# Shaping a minibinder against MraZ

Our target is the transcriptional regulator MraZ from Nitrospira sp.: MFAGEHLCKVDEKGRFLIPSPLREQFQAEGNQVMFLKNTEQTLWMYSAKEWEKVLERTRATLDEDQSRLFMHHVMAQAGASDIDKTGRVLIPSRLRKLVPMDDDQEIYLVGMYHRLEIWGPSEWRRYLTRNEDRVEQDMAKIQNLL

We start from this 77-residue minibinder: MSEEEAYIIELFLMLREHSDDSEEYVEELGDVFEKDEDGNIVPKDPEEFKRKMVDLGKKHMKNPQALFSFLIEVASV

Backbone model:
């Protein structure tokens, strides 16, 4: 299970060190990271093992037409990278452009149970501020549906 | 907050972020939730909930990339 916020520096080549609390889990789960584009100028990260589960669950949940669209749009834009001996991983250059980094070339890795999310620090702070009241409003709506 | 509740909240945030501004999708869900013994909000029927969420995403989310991210999240529940 991935949790918490982890600030990482991205080097000139687009590599970052996976924080040690998270690294052992990735290494035990196939030593490969799958990167996916997301719409919020963020990336999602899965281990190879977790990505295989996502594919299996998606096929079980989607009908045949939806599965074809998923495969063409998601899989074609996904990128894989191996974790190197020092615990670093490369963000593929095409996907790296989607994450706006600050002047210090920093990212947040945000834990979301079975995945990590890659955010630019300014975008992460803005997201938290924008959604501060929305979570309470949505919880109230869900409780009214009970 | 349970892991299931967190996923449910995330699904609603994604719908709100990437759909038309309308509470219509809340009414379309109907009576789909219950509380478990610990007081956590859970779907009454997880498979029906998934089907309804897929239909809502297809109907209300116009951005294809947002829809696919949403569908991955639905499949994770």
């Amino acid at each position: 299970m991935f949790a918490g916020e982890h600030l990482c520096k991205v080097d000139e080549k687009g590599r970052f060190l996976i924080p040690s609390p998270l690294r052992e889990q990735f290494q035990a789960e196939g030593n490969q990271v799958m990167f996916l584009k997301n719409t919020e100028q963020t990336l999602w990260m899965y281990s190879a093992k977790e990505w295989e589960k996502v594919l299996e669950r998606t096929r079980a949940t989607l009908d045949e037409d939806q599965s074809r669209l998923f495969m063409h749009h998601v899989m074609a834009q996904a990128g894989a990278s191996d974790i190197d001996k020092t615990g670093r991983v490369l963000i593929p250059s095409r996907l790296r452009k989607l994450v706006p980094m600050d002047d210090d070339q920093e990212i947040y890795l945000v834990g979301m149970y079975h995945r990590l999310e890659i955010w630019g620090p300014s975008e992460w702070r803005r997201y938290l501020t924008r959604n501060e009241d929305r979570v309470e409003q949505d919880m109230a709506k869900i409780q009214n549906l009970l | 907050m349970s892991e299931e509740e967190a996923y449910i909240i995330e699904l609603f945030l994604m719908l709100r972020e990437h759909s038309d501004d309308s509470e219509e999708y809340v009414e379309e869900l109907g009576d789909v939730f219950e509380k478990d013994e610990d007081g956590n909000i859970v779907p009454k029927d997880p498979e029906e909930f998934k089907r309804k969420m897929v239909d809502l995403g297809k109907k209300h989310m116009k951005n294809p990339q947002a829809l696919f991210s949403f569908l991955i999240e639905v499949a994770s529940v």

Let's walk around the site. The binder's fourth helix lies against a hydrophobic patch formed by target W44, V54, L62 and F70, beside a polar stretch at target K37 to E40. Its first helix runs from target Y113 toward target R134 and D138, while its two strands meet target I142, L145 and L146.

Every structure and binding effect we discuss is computed, and nothing has been measured. Each design modifies the best so far, the incumbent. Residues belong to the binder unless I assign them to the target.

## 1. K58F

Binding with K58F is predicted to improve. In the third helix, the lysine only grazes target Q66, whereas phenylalanine rests against it. Nearby, V54 gains contact with target L62, and A75 with target T58. The ring probably helps this edge of the interface settle, and we carry it forward.

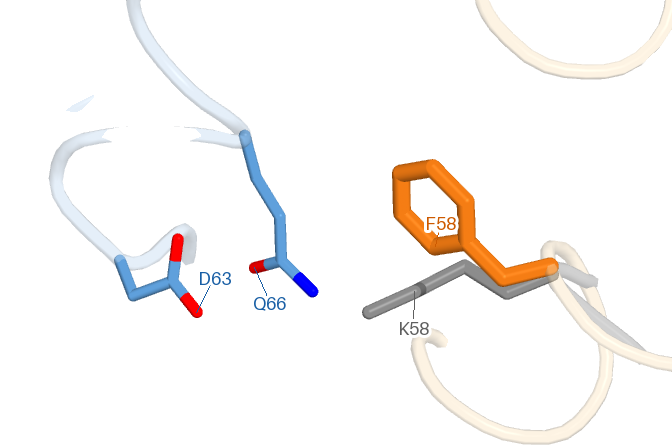
K58F beside target D63 and Q66, with the old side chain gray, the new one orange and target residues blue. Each close-up shows one of several predicted models, with close polar atoms joined by dashes; the description keeps to bonds found in a majority of the models.

## 2. V26I/K35L

For V26I/K35L, the computed call is no real difference. Isoleucine in the second helix reaches target K141, which valine only brushes. Leucine in the first strand meets target L146, just as lysine does, so the lysine's hydrocarbon stem may already suffice. The incumbent stays.

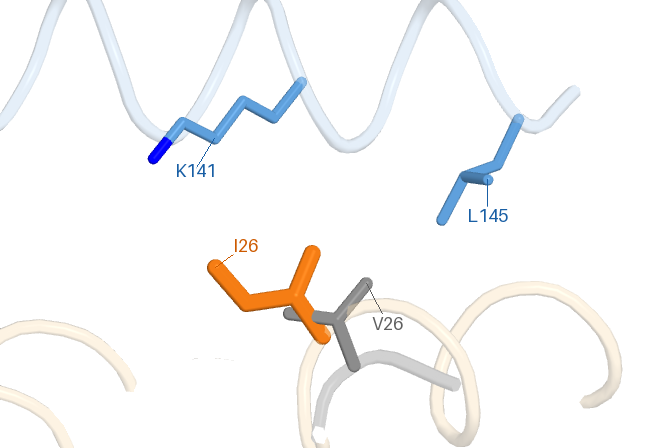
V26I with target K141 and L145.

## 3. P46K/S69N

Adding P46K/S69N should make binding tighter. In the fourth helix, asparagine keeps serine's hydrogen bond to target N38 and its contact with target W44, and adds a hydrogen bond to the backbone of target K37. Q65 bonds to that backbone too.

Position 46 has no lasting target contact either way, so the longer amide is the likelier explanation, though we cannot separate the two substitutions. Both join the incumbent.

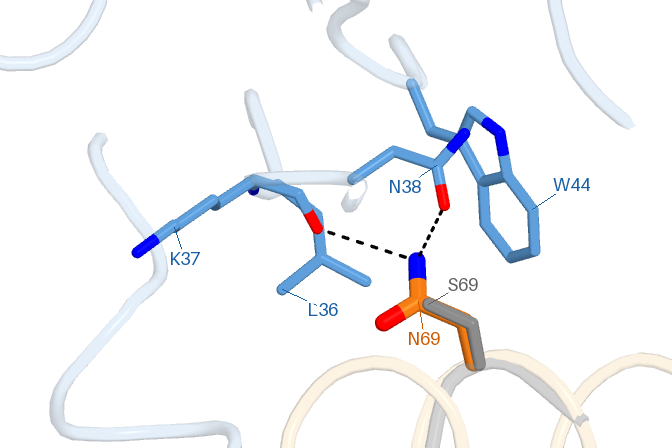
S69N among target L36, K37, N38 and W44.

## 4. E3F/A6M/V54F

The E3F/A6M/V54F variant is predicted to bind far worse. In the first helix, F3 gives up glutamate's hydrogen bond to target H114, and M6 loses alanine's contact with target Y113. In the third, F54 spreads beyond target L62 onto target T58 and T61. Lost anchoring or crowding could be responsible, and we keep none of the three.

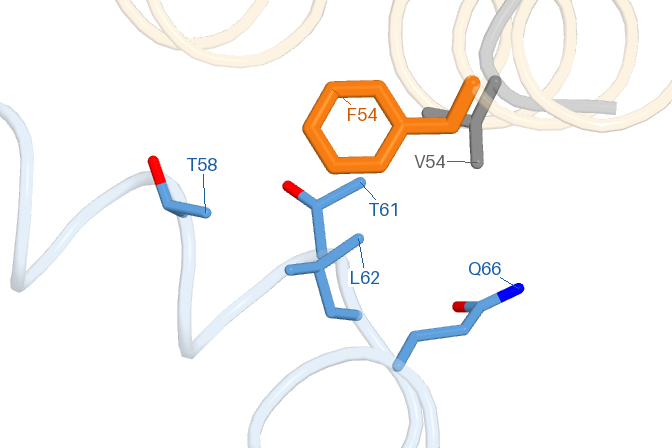
V54F facing target T58, T61, L62 and Q66.

## 5. E23D/A66T

Predicted binding worsens with E23D/A66T. The loop residue E23 forms a salt bridge with target K141. Aspartate, with the same charge but one carbon fewer, loses it. Threonine at 66 also loses alanine's faint touch on target T39. Insufficient reach at 23 is a plausible cause, and the incumbent stands.

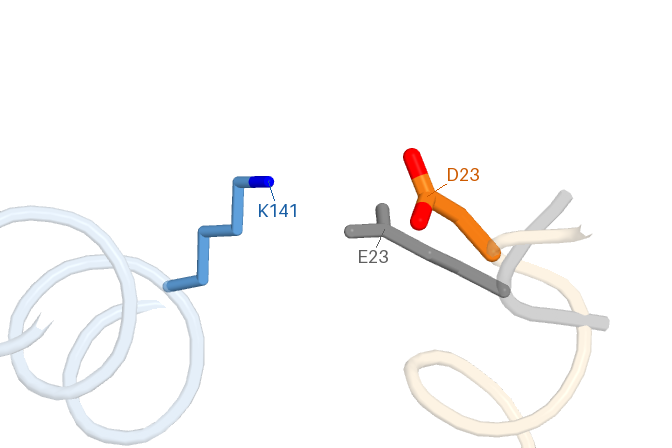
E23D near target K141.

## 6. Y7A/I41V

For Y7A/I41V, the prediction is little change. Removing the first-helix tyrosine ring removes its contacts with target M112 and Y113. In the second strand, valine still reaches target I142 and L146. The lost bulk seems dispensable at this stage, but we keep the incumbent.

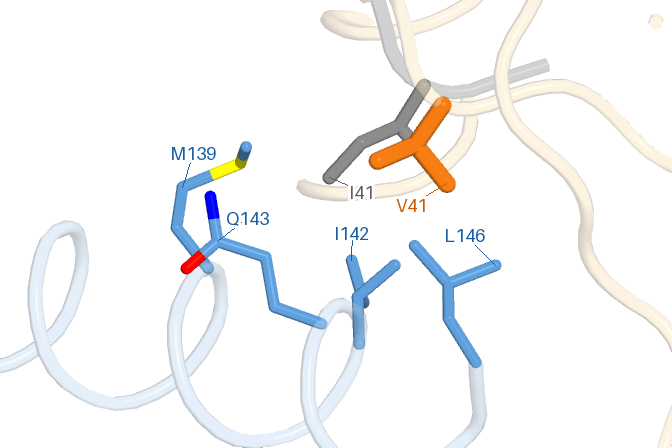
I41V against target I142 and L146.

## 7. V26D/F58H

Introducing V26D/F58H should weaken binding. Both positions keep their partners, target L145 for 26 and target Q66 for 58, but the chemistry differs: a charge now sits against leucine, and a more polar ring replaces phenylalanine. Either could be costly, as could the hydrogen bonds lost from R16 to target Q137 and from H18 to target E40. We discard the pair.

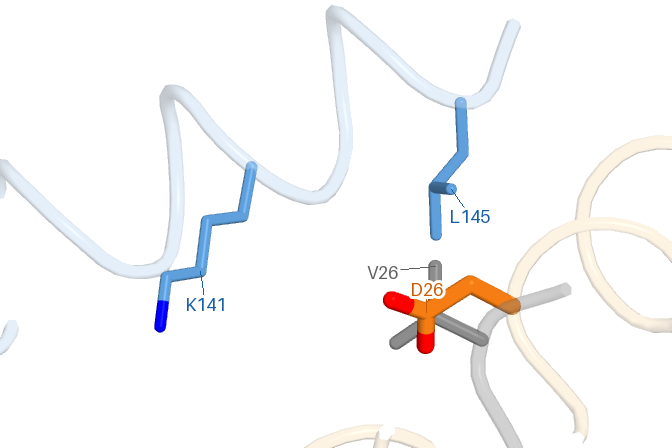
V26D beside target K141 and L145.

## 8. L13A/L56V

The L13A/L56V variant is expected to bind better. In the first helix, L13 lies against target V135, while alanine just skims target D138. Position 56 makes no stable target contact before or after.

Now look further along: F12 gains contact with target L145, and both V32 and F33 form backbone hydrogen bonds with it. Perhaps the smaller side chains let the end of the target's helix seat more closely. We adopt both.

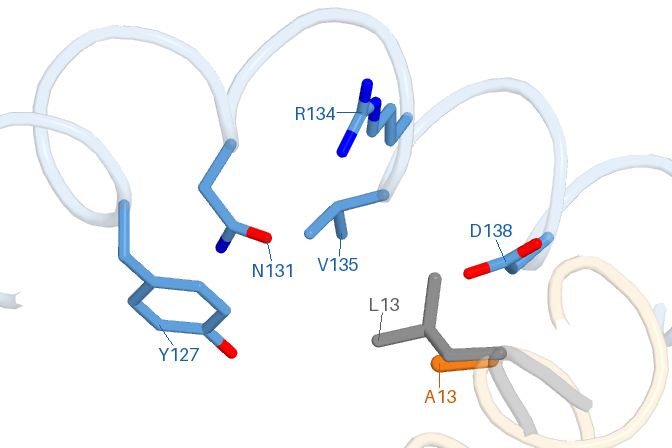
L13A near target R134, V135 and D138.

## 9. S76T

Modelled binding holds with S76T. Near the binder's C terminus, serine grazes target R57, and threonine grazes target H114 as well. Y7 gains a hydrogen bond to the backbone of target M112, with no evident benefit. The incumbent is unchanged.

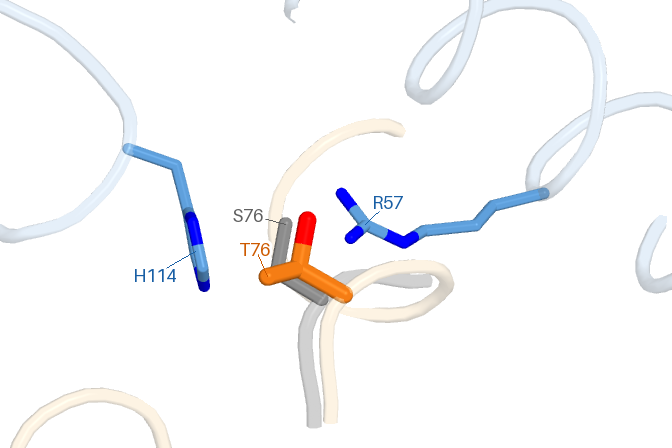
S76T with target R57 and H114.

## 10. Y7F/F12I

For Y7F/F12I, the computed verdict is worse. Without its hydroxyl, residue 7 keeps target Y113 but loses target M112 and H114. Isoleucine at 12 retains target I142 but trades target L145 for target D138, and the backbone bonds from V32 and F33 disappear. Since alanine at 7 is tolerated in an earlier pairing, I suspect position 12. Neither substitution stays.

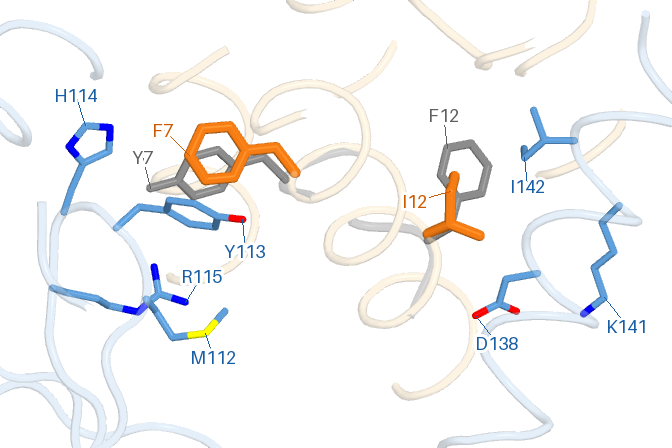
F12I and Y7F with target M112, Y113, H114, D138 and I142.

## 11. M14I/K35R/V54W

Adding M14I/K35R/V54W should make binding much weaker. Isoleucine in the first helix loses methionine's contact with target W44, while arginine at 35 still meets target L146. Tryptophan at 54 touches target T61 as well as target L62, but L71 and A75 lose contact with target L62 and T58, respectively.

Again, a large ring at 54 may be crowding the interface, although it never appears alone. We retain the incumbent.

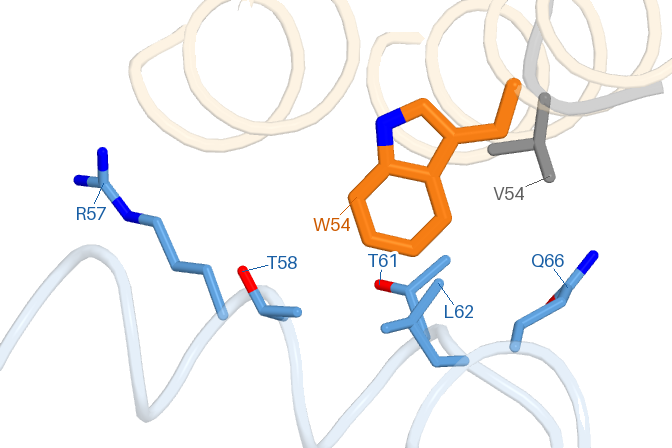
V54W facing target T58, T61 and L62.

## 12. N63D/A75Y

The N63D/A75Y variant binds far worse in the prediction. Loop position 63 hardly touches target T39 in either form. In the fourth helix, tyrosine keeps alanine's partners, target R57 and T58, and adds target T61. Meanwhile V54 parts from target L62, and E73 from target W44. The ring may act as a wedge, though the new charge at 63 could also matter. Both are dropped.

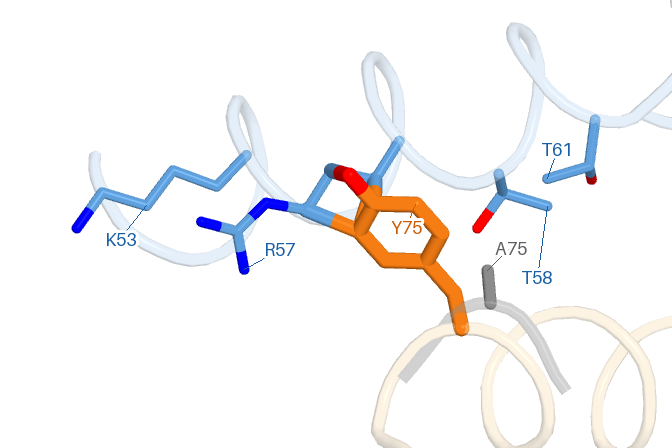
A75Y against target R57, T58 and T61.

## 13. F33L/E73V

Binding with F33L/E73V is predicted to hold. Leucine keeps target L146 but loses phenylalanine's contacts with target I142 and L145, including the backbone bond. Valine at 73 stays on target W44 and gives up the salt bridge to target R115, which pairs with E10 instead. Gains and losses might cancel, or both substitutions might be neutral. The incumbent remains.

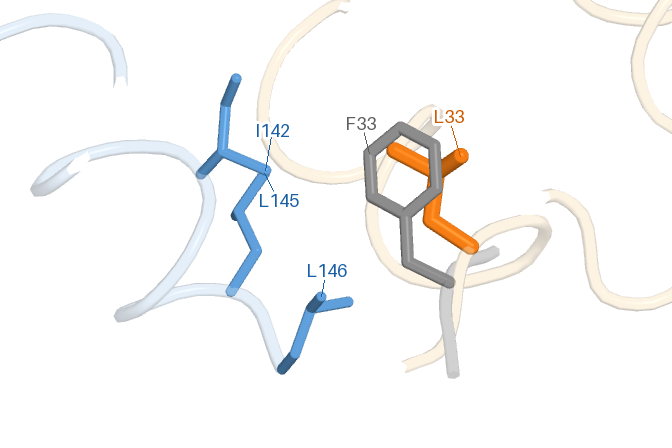
F33L beside target I142, L145 and L146.

## 14. P64K/E73V/S76T

For P64K/E73V/S76T, the computed call is better. All three lie in the fourth helix. Position 64 only brushes target H73, before and after, and T76 adds a light touch on target H114. V73 retains target W44, and E10 again takes over the salt bridge to target R115. Y7 now hydrogen-bonds to the backbones of target M112 and H114.

Valine plausibly suits the neighboring tryptophan, but neither E73V nor S76T comes with a gain earlier, and P64K is untested alone. We credit the combination and carry all three forward.

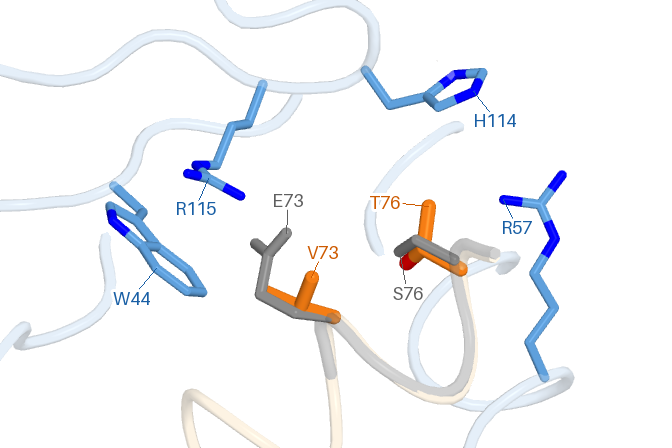
E73V and S76T with target W44, R57, H114 and R115.

## 15. F33Y

Adding F33Y should leave binding much the same. Tyrosine keeps target L146 but loses target I142 and L145, along with the backbone bond. The contacts don't explain why this costs so little. We keep phenylalanine.

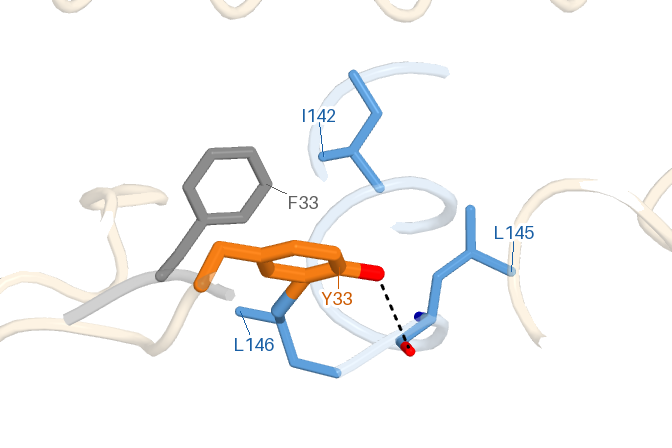
F33Y near target I142, L145 and L146.

## 16. E3D/K50F/N63P

The E3D/K50F/N63P variant is expected to bind worse. The shorter D3 still touches target Y113 and hydrogen-bonds to target H114, but no longer packs against that histidine. In the third helix, F50 extends from target T61 to target R57, and the loop proline meets target L69.

Elsewhere, M14 loses target W44, and hydrogen bonds from H18 to target T39 and from Y25 to target K141 disappear. Those losses may outweigh the added packing, and we keep the incumbent.

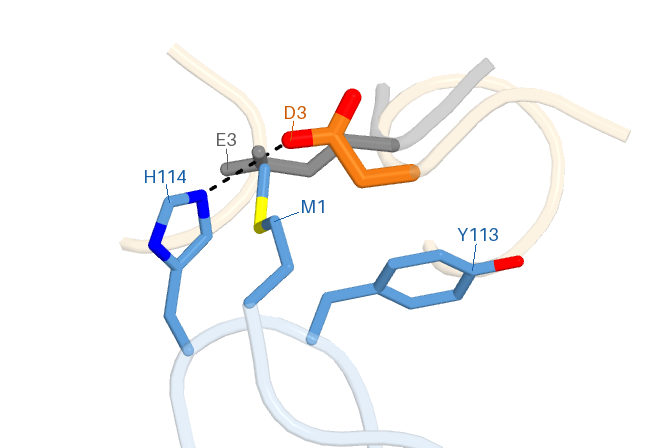
E3D with target M1, Y113 and H114.

## 17. Q65M/L71A/I72L

Predicted binding holds with Q65M/L71A/I72L. Methionine loses glutamine's hydrogen bond to the backbone of target K37, but adds contacts with target N38 and Q77. Further along the fourth helix, A71 nearly lets go of target L62, and L72 keeps target V54 and F70 while losing target W44. Methionine's broader contact may compensate. Nothing is carried forward.

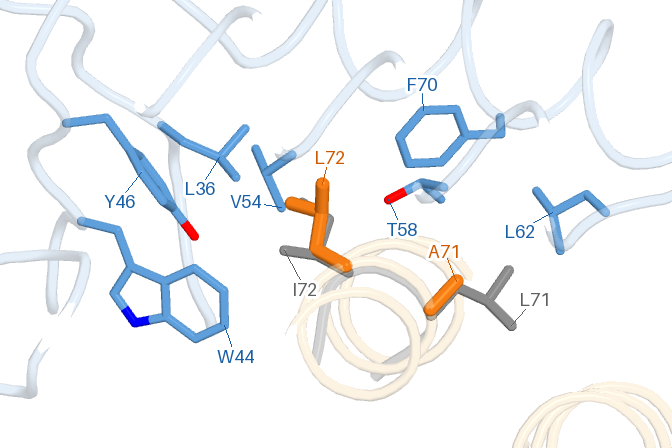
I72L and L71A among target W44, V54, L62 and F70.

## 18. Q65D/L71I

For Q65D/L71I, the prediction is no appreciable difference. Aspartate exchanges the hydrogen bond to target K37's backbone for a salt bridge with its side chain, perhaps an even trade. Isoleucine keeps target L62 and adds target F70. The incumbent stays.

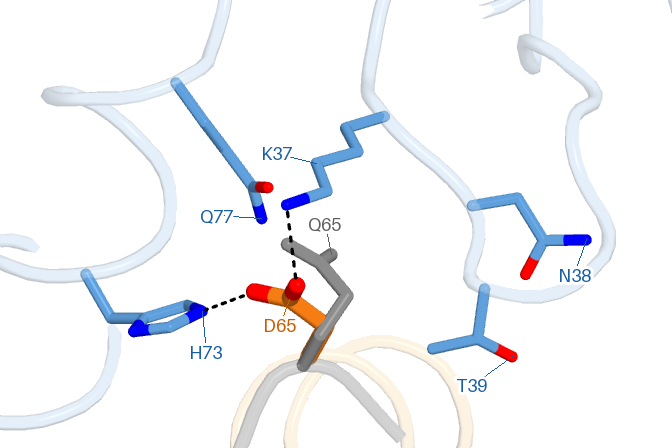
Q65D near target K37, N38 and T39.

## 19. F33M

Introducing F33M should leave binding about the same. Methionine only skims target L146, giving up the ring's packing on target I142 and L145 and the backbone bond. As with tyrosine, the contact losses suggest a penalty that doesn't appear. We retain F33.

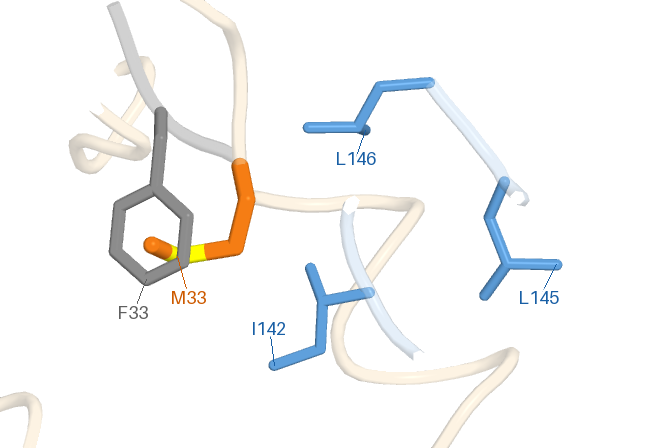
F33M beside target I142, L145 and L146.

## The resulting binder

Our best overall is design 14: MSEEEAYIIELFAMLREHSDDSEEYVEELGDVFEKDEDGNIVPKDKEEFKRKMVDVGFKHMKNKQALFNFLIVVATV

It carries L13A/P46K/L56V/K58F/P64K/S69N/E73V/S76T. It is predicted to bind far better than the start, and its interface is modelled with confidence.

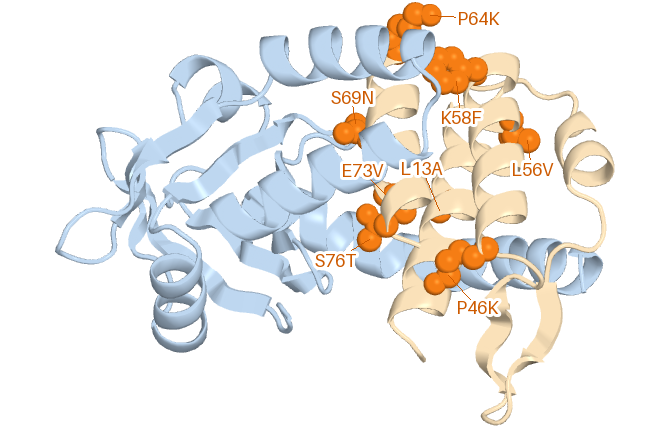
The final complex, with the target pale blue, the binder pale orange and side chains that differ from the start as orange spheres.

## What MraZ wants from a binder

The predictions favor a hydrophobic fourth-helix face, with F68, L71, I72 and V73 covering target W44, V54, L62 and F70, supported by M14. Beside it, they favor hydrogen bonding to target K37 and T39, here through N69, Q65 and H18, although 65 accepts other chemistry. Phenylalanine at 58, against target Q66, is the only gain traced to a single substitution.

Toward the target's C terminus, they favor an aromatic residue at 12, a small one at 13 and a glutamate at 23 long enough to reach target K141. Position 33 tolerates several sizeable, uncharged side chains.

They suggest avoiding large rings at 54 and 75, and added polarity at 26 and 58. Those warnings come from combined substitutions, so treat each as an inference. Near target T58, T61 and L62, compact valine and alanine appear to fit better than side chains that touch more of the target.